# Exploring a minibinder for a bacterial P-II protein

The target is a bacterial protein of the nitrogen regulatory protein P-II family.

Target sequence: MKRKLLTVITEQALERQLVQCIKAAGAHGYTITEARGEGQRGVRNADFDQGANIRVEVVCEANVAQQISEELHRRYFRDFAMVLYLSDVEVLRPEKF

Starting minibinder: MKRKRKTLVMPVGPGPEKEVIIYIGSPKKQFSLEELIEIIREALEASPPGDPEIRIVAENISEEDLLEIAREFSDPELATISEEEIN

All structures and binding changes described here come from computation, and none has been confirmed by experiment.

## 1. I21->F/Y23->K

If I21->F/Y23->K is made, the binder is predicted to bind the target about as well as the starting design, which remains the current lead. The binder's second strand gains an aromatic ring at one position and trades one for a positive charge at another. Neither design has a reliable modelled placement on the target, so there are no contacts to compare.

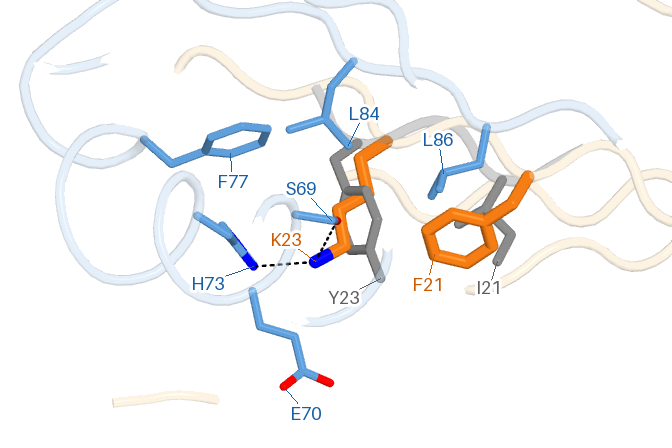
I21->F/Y23->K near target H73, F77 and L84, with old side chains in gray, new ones in orange and target residues in blue. Throughout, dashed lines are the polar contacts of just the one model drawn; the text counts only contacts that most of the models share.

## 2. E19->S

For the E19->S variant, predicted binding deteriorates. A negatively charged side chain on the binder's second strand becomes small and neutral. With the binding position uncertain before and after, no particular contact can be blamed.

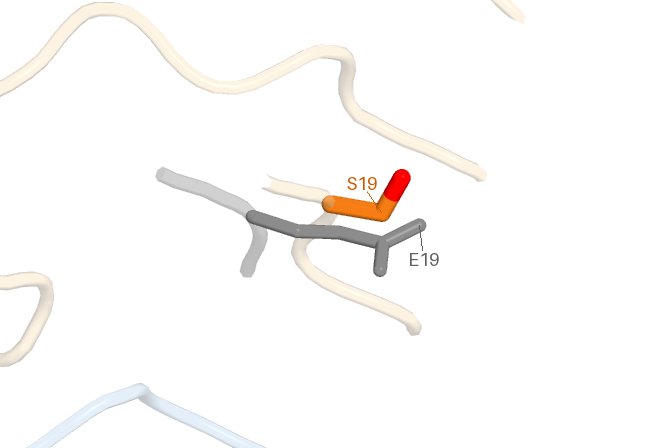
E19->S, with no target residue near enough to draw.

## 3. K18->Y

Once K18->Y is introduced, the modelled interaction weakens. A flexible, positive lysine on the same strand gives way to an aromatic ring. The binder still finds no clear place on the target, leaving the decline unexplained.

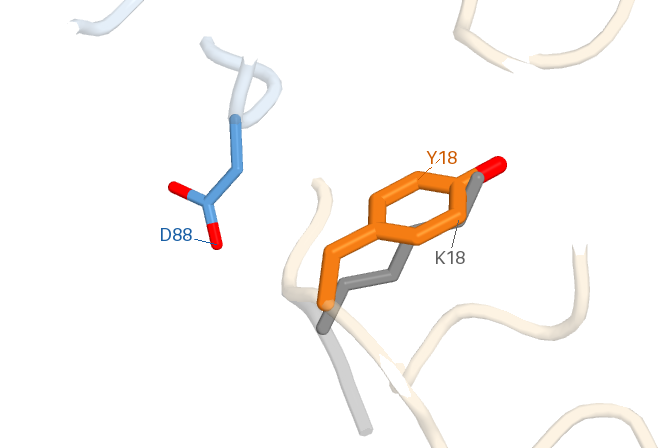
K18->Y beside target D88.

## 4. N87->L

With N87->L, the binder is expected to bind about equally well. Its last residue, in a loop, turns from polar to hydrophobic, but no definite binding arrangement emerges. The current lead stays.

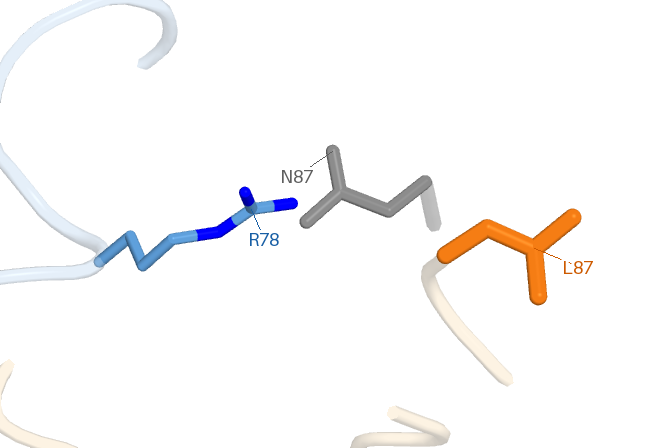
N87->L beside target R78.

## 5. G25->M

For the G25->M variant, predicted binding is essentially unchanged, although the model now shows specific contacts. Where the glycine had no dependable partners, this second-strand methionine rests against H73 and F77 on a target helix. Its backbone also hydrogen bonds to the backbone of M82 in a target strand.

A flexible, nonpolar side chain is a reasonable match for those rings. Plausible contacts do not guarantee a better design, however, and the replacement is not kept.

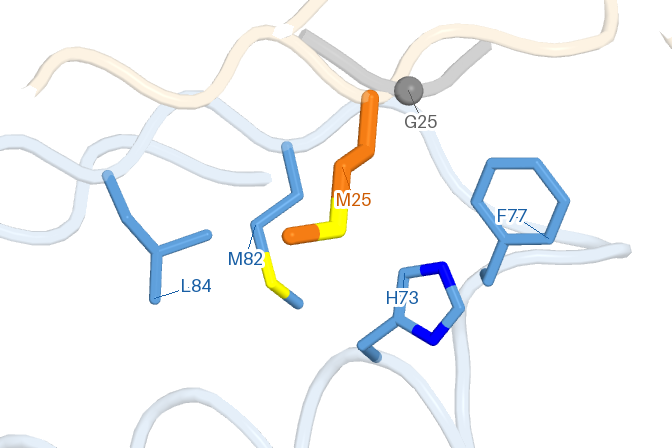
G25->M with target H73, F77, M82 and L84.

## 6. E35->H/I39->M

Once E35->H/I39->M is introduced, the interaction is predicted to weaken. The binder's first helix loses a negative charge and exchanges a branched hydrophobic side chain for a more flexible one. There is no trustworthy interface to inspect, and either replacement could be responsible.

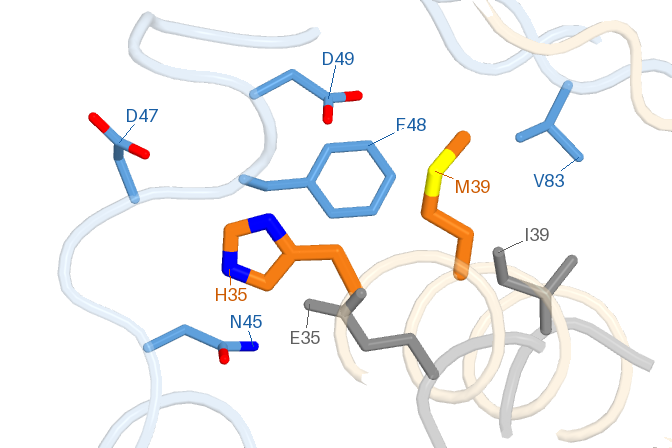
E35->H/I39->M with target N45, D47, F48, D49 and V83.

## 7. E19->K

If E19->K is made, the binder is expected to bind worse. This reverses the charge that serine merely removed, with the same direction of effect. The glutamate's negative charge may be useful, though the unresolved docking offers no partner for it.

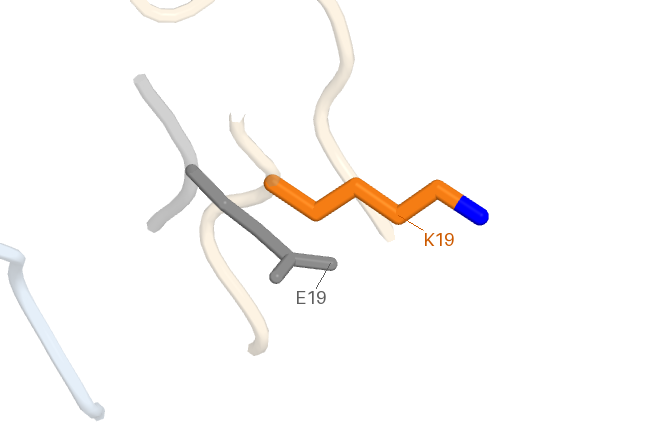
E19->K, with no target residue within drawing range.

## 8. Y23->L/I24->Y

For the Y23->L/I24->Y variant, computed binding stays about the same. In effect, the aromatic ring moves one step along the binder's second strand, which would put it on the opposite face. The binder's placement remains uncertain, and the pair is set aside.

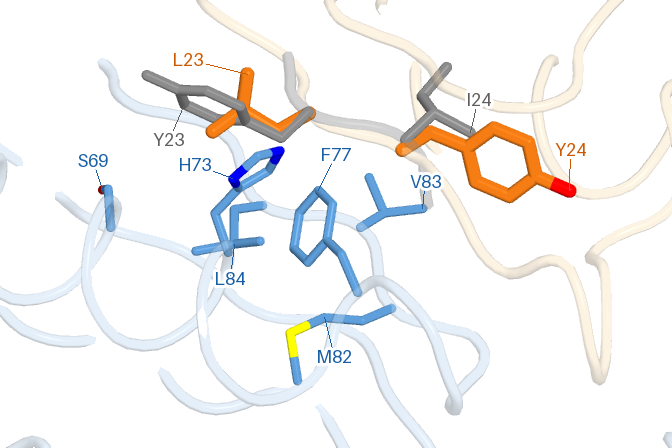
Y23->L/I24->Y near target H73, F77, M82, V83 and L84.

## 9. K29->Q/I39->E

Once K29->Q/I39->E is introduced, the modelled interaction weakens. A binder loop loses a positive charge, while a hydrophobic position on the first helix becomes acidic. Burying glutamate would be costly, but without a settled complex or a single replacement to compare, that explanation is only a possibility.

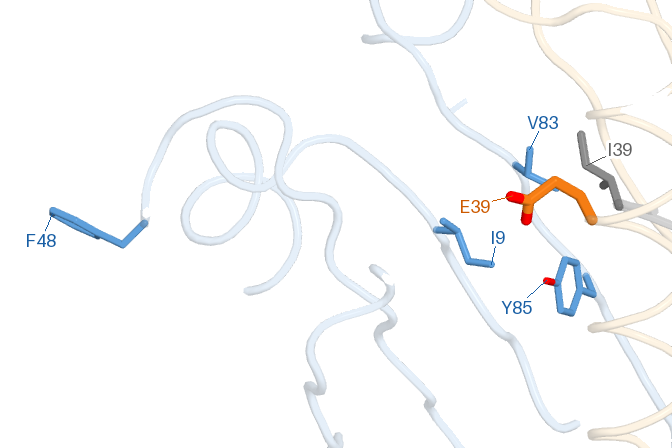
The I39->E replacement with target I9, F48, V83 and Y85.

## 10. I39->E/S47->A

If I39->E/S47->A is made, predicted binding is worse. Here the acidic replacement accompanies the loss of a hydroxyl in a binder loop, and again no reliable contacts appear. Every variant that replaces I39 has fallen behind, suggesting that isoleucine is useful, although each carries a second change.

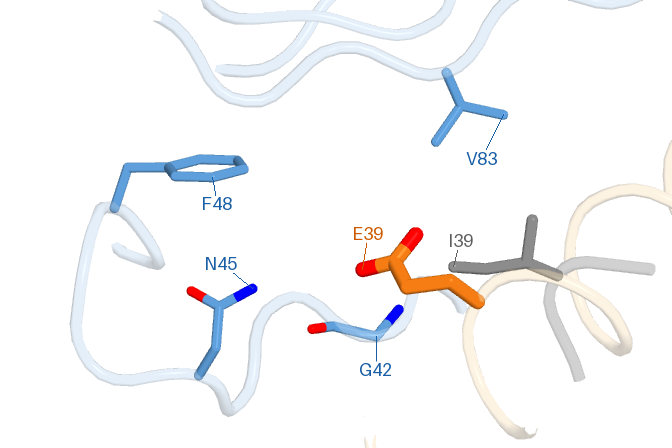
The I39->E replacement with target G42, N45, F48 and V83.

## 11. V57->H

For the V57->H variant, binding is predicted to remain much the same. The valine on the binder's third strand had no established partner, and the larger, more polar histidine makes no consistent contact with the target. The starting design is still the current lead.

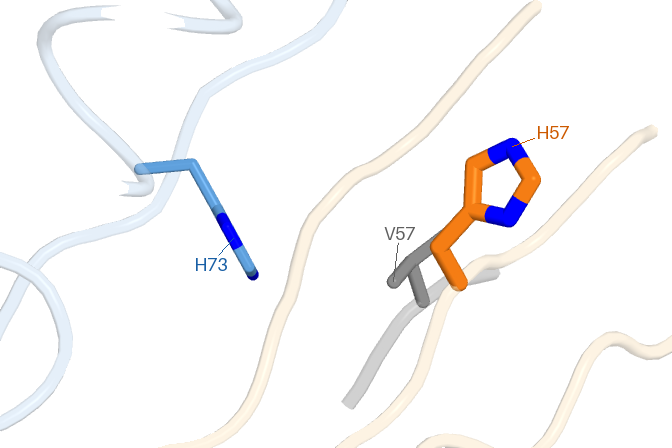
V57->H near target H73.

## 12. Y23->A/E42->D

Once Y23->A/E42->D is introduced, the computed interaction is largely unaltered. The binder loses a ring from its second strand and shortens an acidic side chain on its first helix. Neither design docks convincingly, so the tie says little about what these residues could do in a formed interface.

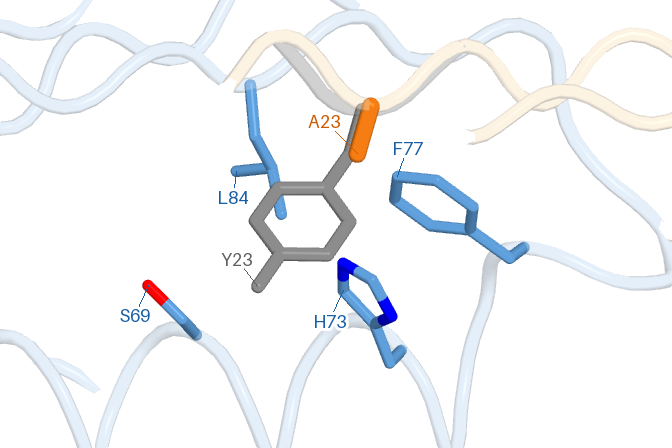
The Y23->A replacement with target S69, H73, F77 and L84.

## 13. E19->R/A43->T

With E19->R/A43->T, the binder is expected to bind worse. It receives another charge reversal at position 19, plus a branched, polar side chain in its first helix. Earlier results cast suspicion on the loss of E19, but no dependable contacts help separate the two effects.

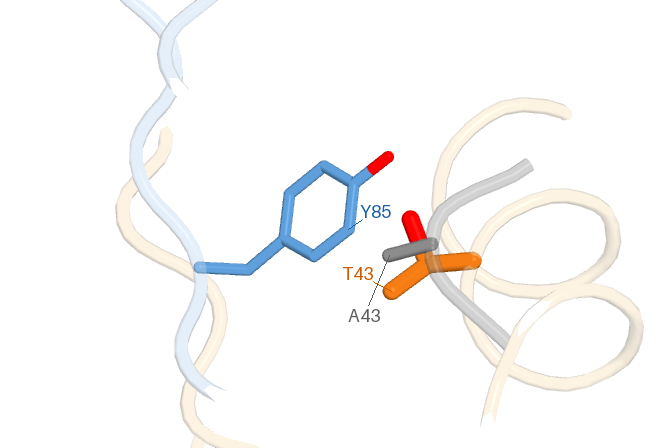
The A43->T replacement beside target Y85.

## 14. E19->R

For the E19->R variant, predicted binding deteriorates, so the arginine is unfavorable even without A43->T. Serine, lysine and arginine all fall short of glutamate here, and all remove its negative charge. That charge might support the binder's own fold or its overall electrostatics, but the uncertain placement cannot tell us.

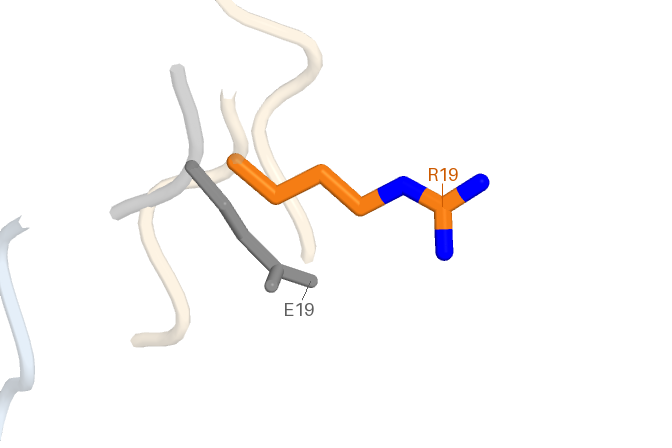
E19->R, with no target residue close enough to show.

## 15. S26->W

Once S26->W is introduced, the predicted interaction strengthens greatly, and this variant becomes the current lead. The binder now has a defined position on the target, with the backbone of its G25 hydrogen bonded to that of target M82.

The tryptophan, in the loop just after the second strand, only grazes target A81. So light a contact hardly explains so large a gain. The bulky residue may instead influence the loop's shape and help the neighboring strand line up.

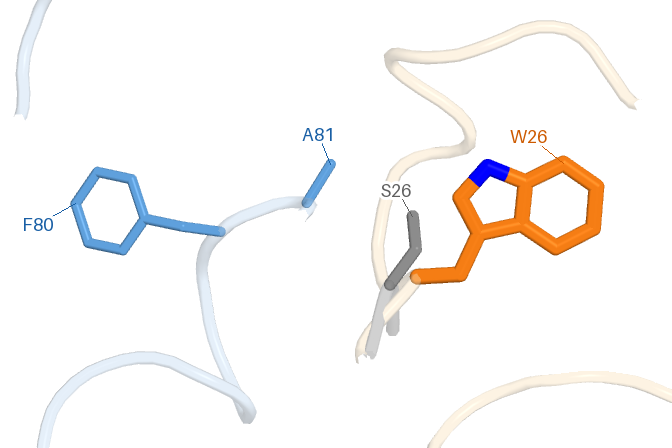
S26->W with target F80 and A81.

## 16. G25->N

If G25->N is made, the binder is predicted to bind better, and the replacement joins W26 in the current lead. Glycine offered only its backbone hydrogen bond to target M82. Asparagine keeps that bond, lies against target F77, and adds hydrogen bonds to the backbone of target F77, R78 and F80.

This is where a target helix ends and turns into a loop. Such places often expose backbone groups that a short side-chain amide can satisfy, which probably explains the gain. Methionine also reached F77, but its side chain cannot supply these bonds. It was tried without W26, though, so the comparison is imperfect.

The surroundings adjust too. Binder P27 leaves target R78, D79 and F80 for A81, binder I22 meets target Y85, and binder Q30 hydrogen bonds to target N53.

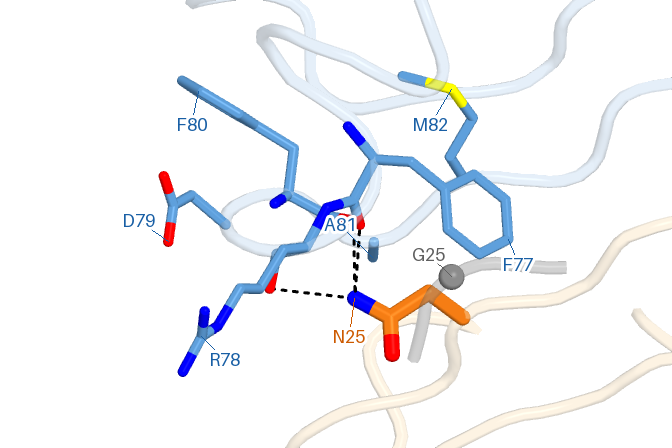
G25->N with target F77, R78, D79, F80, A81 and M82.

## 17. M1->H/W26->S

For the M1->H/W26->S variant, predicted binding improves, making it the current lead. At the binder's N-terminus, methionine only brushed target R78, and histidine has no lasting contact. At position 26, neither the outgoing tryptophan nor the restored serine consistently touches the target.

The contact changes lie mostly elsewhere. Binder P27 regains target F80, and binder F31 exchanges contact with target N53 for the more hydrophobic M82. Binder Q30 loses its contact with target E11 and its hydrogen bond to N53.

Better nonpolar packing may outweigh those losses, but neither replacement can take the credit alone. Tryptophan, so helpful earlier, is evidently dispensable in this sequence, perhaps because N25 now holds the strand in place.

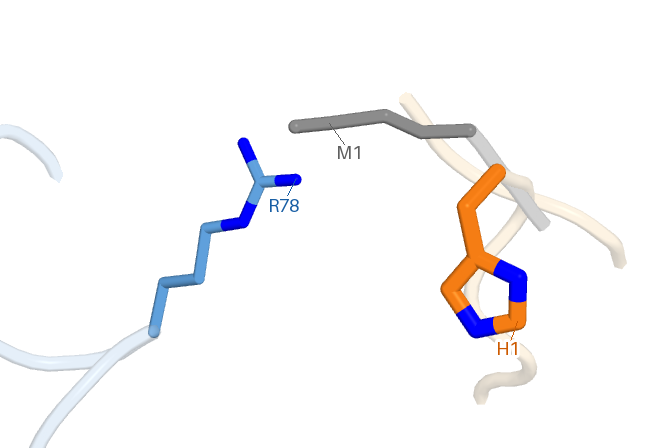
The M1->H replacement near target R78.

## 18. Q30->N

Once Q30->N is introduced, the predicted interaction remains about the same. This binder loop residue sits against target A81 with either side chain, so shortening the amide by one carbon seems to matter little. The current lead keeps glutamine.

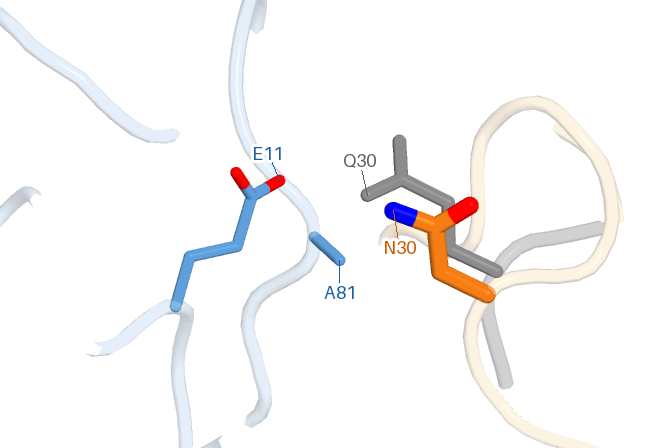
Q30->N with target E11 and A81.

## What this target wants from a binder

The best design is variant 17, which is predicted to bind far better than the start and has a confidently modelled interface. With position 26 back to serine, it differs from the start only by M1->H/G25->N.

Final sequence: HKRKRKTLVMPVGPGPEKEVIIYINSPKKQFSLEELIEIIREALEASPPGDPEIRIVAENISEEDLLEIAREFSDPELATISEEEIN

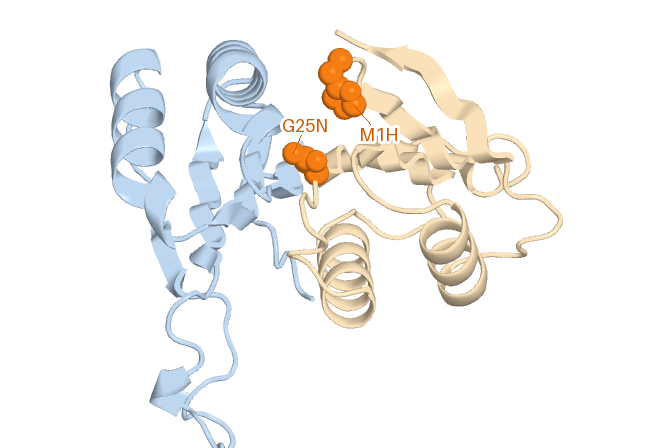
The final complex, with the target in pale blue, the binder in pale orange and side chains that differ from the start as orange spheres.

The predictions favor a binder strand paired with the target's strand, through backbone hydrogen bonds from binder Y23 to target L84 and from binder N25 to target M82. The best-supported side-chain choice is asparagine at binder position 25, whose short amide can bond to the target backbone at F77, R78 and F80.

Around this pairing, the model favors nonpolar and aromatic side chains. Binder Y23 covers target H73, F77 and L84, while binder I22 and I24 meet target Y85 and V83, respectively. In the following loop, binder P27 rests on target F80 and A81, and binder F31 spans target I9, A81, M82 and V83. The binder's first helix adds I39 against target I9 and V83, a small A43 against target Y85, and an acidic E42 that forms a salt bridge with target R55. These roles come from the final model, and none was tested by a single replacement.

The predictions argue against replacing binder E19 with serine or a basic residue, against tyrosine at binder position 18 and, less firmly, against replacing binder I39. All of that evidence comes from designs with uncertain placement. Binder position 30 accepts either glutamine or asparagine, and position 26 need not be bulky in the final sequence. Binder R3 touches target R78 despite their like charges, a possible liability that remains untested.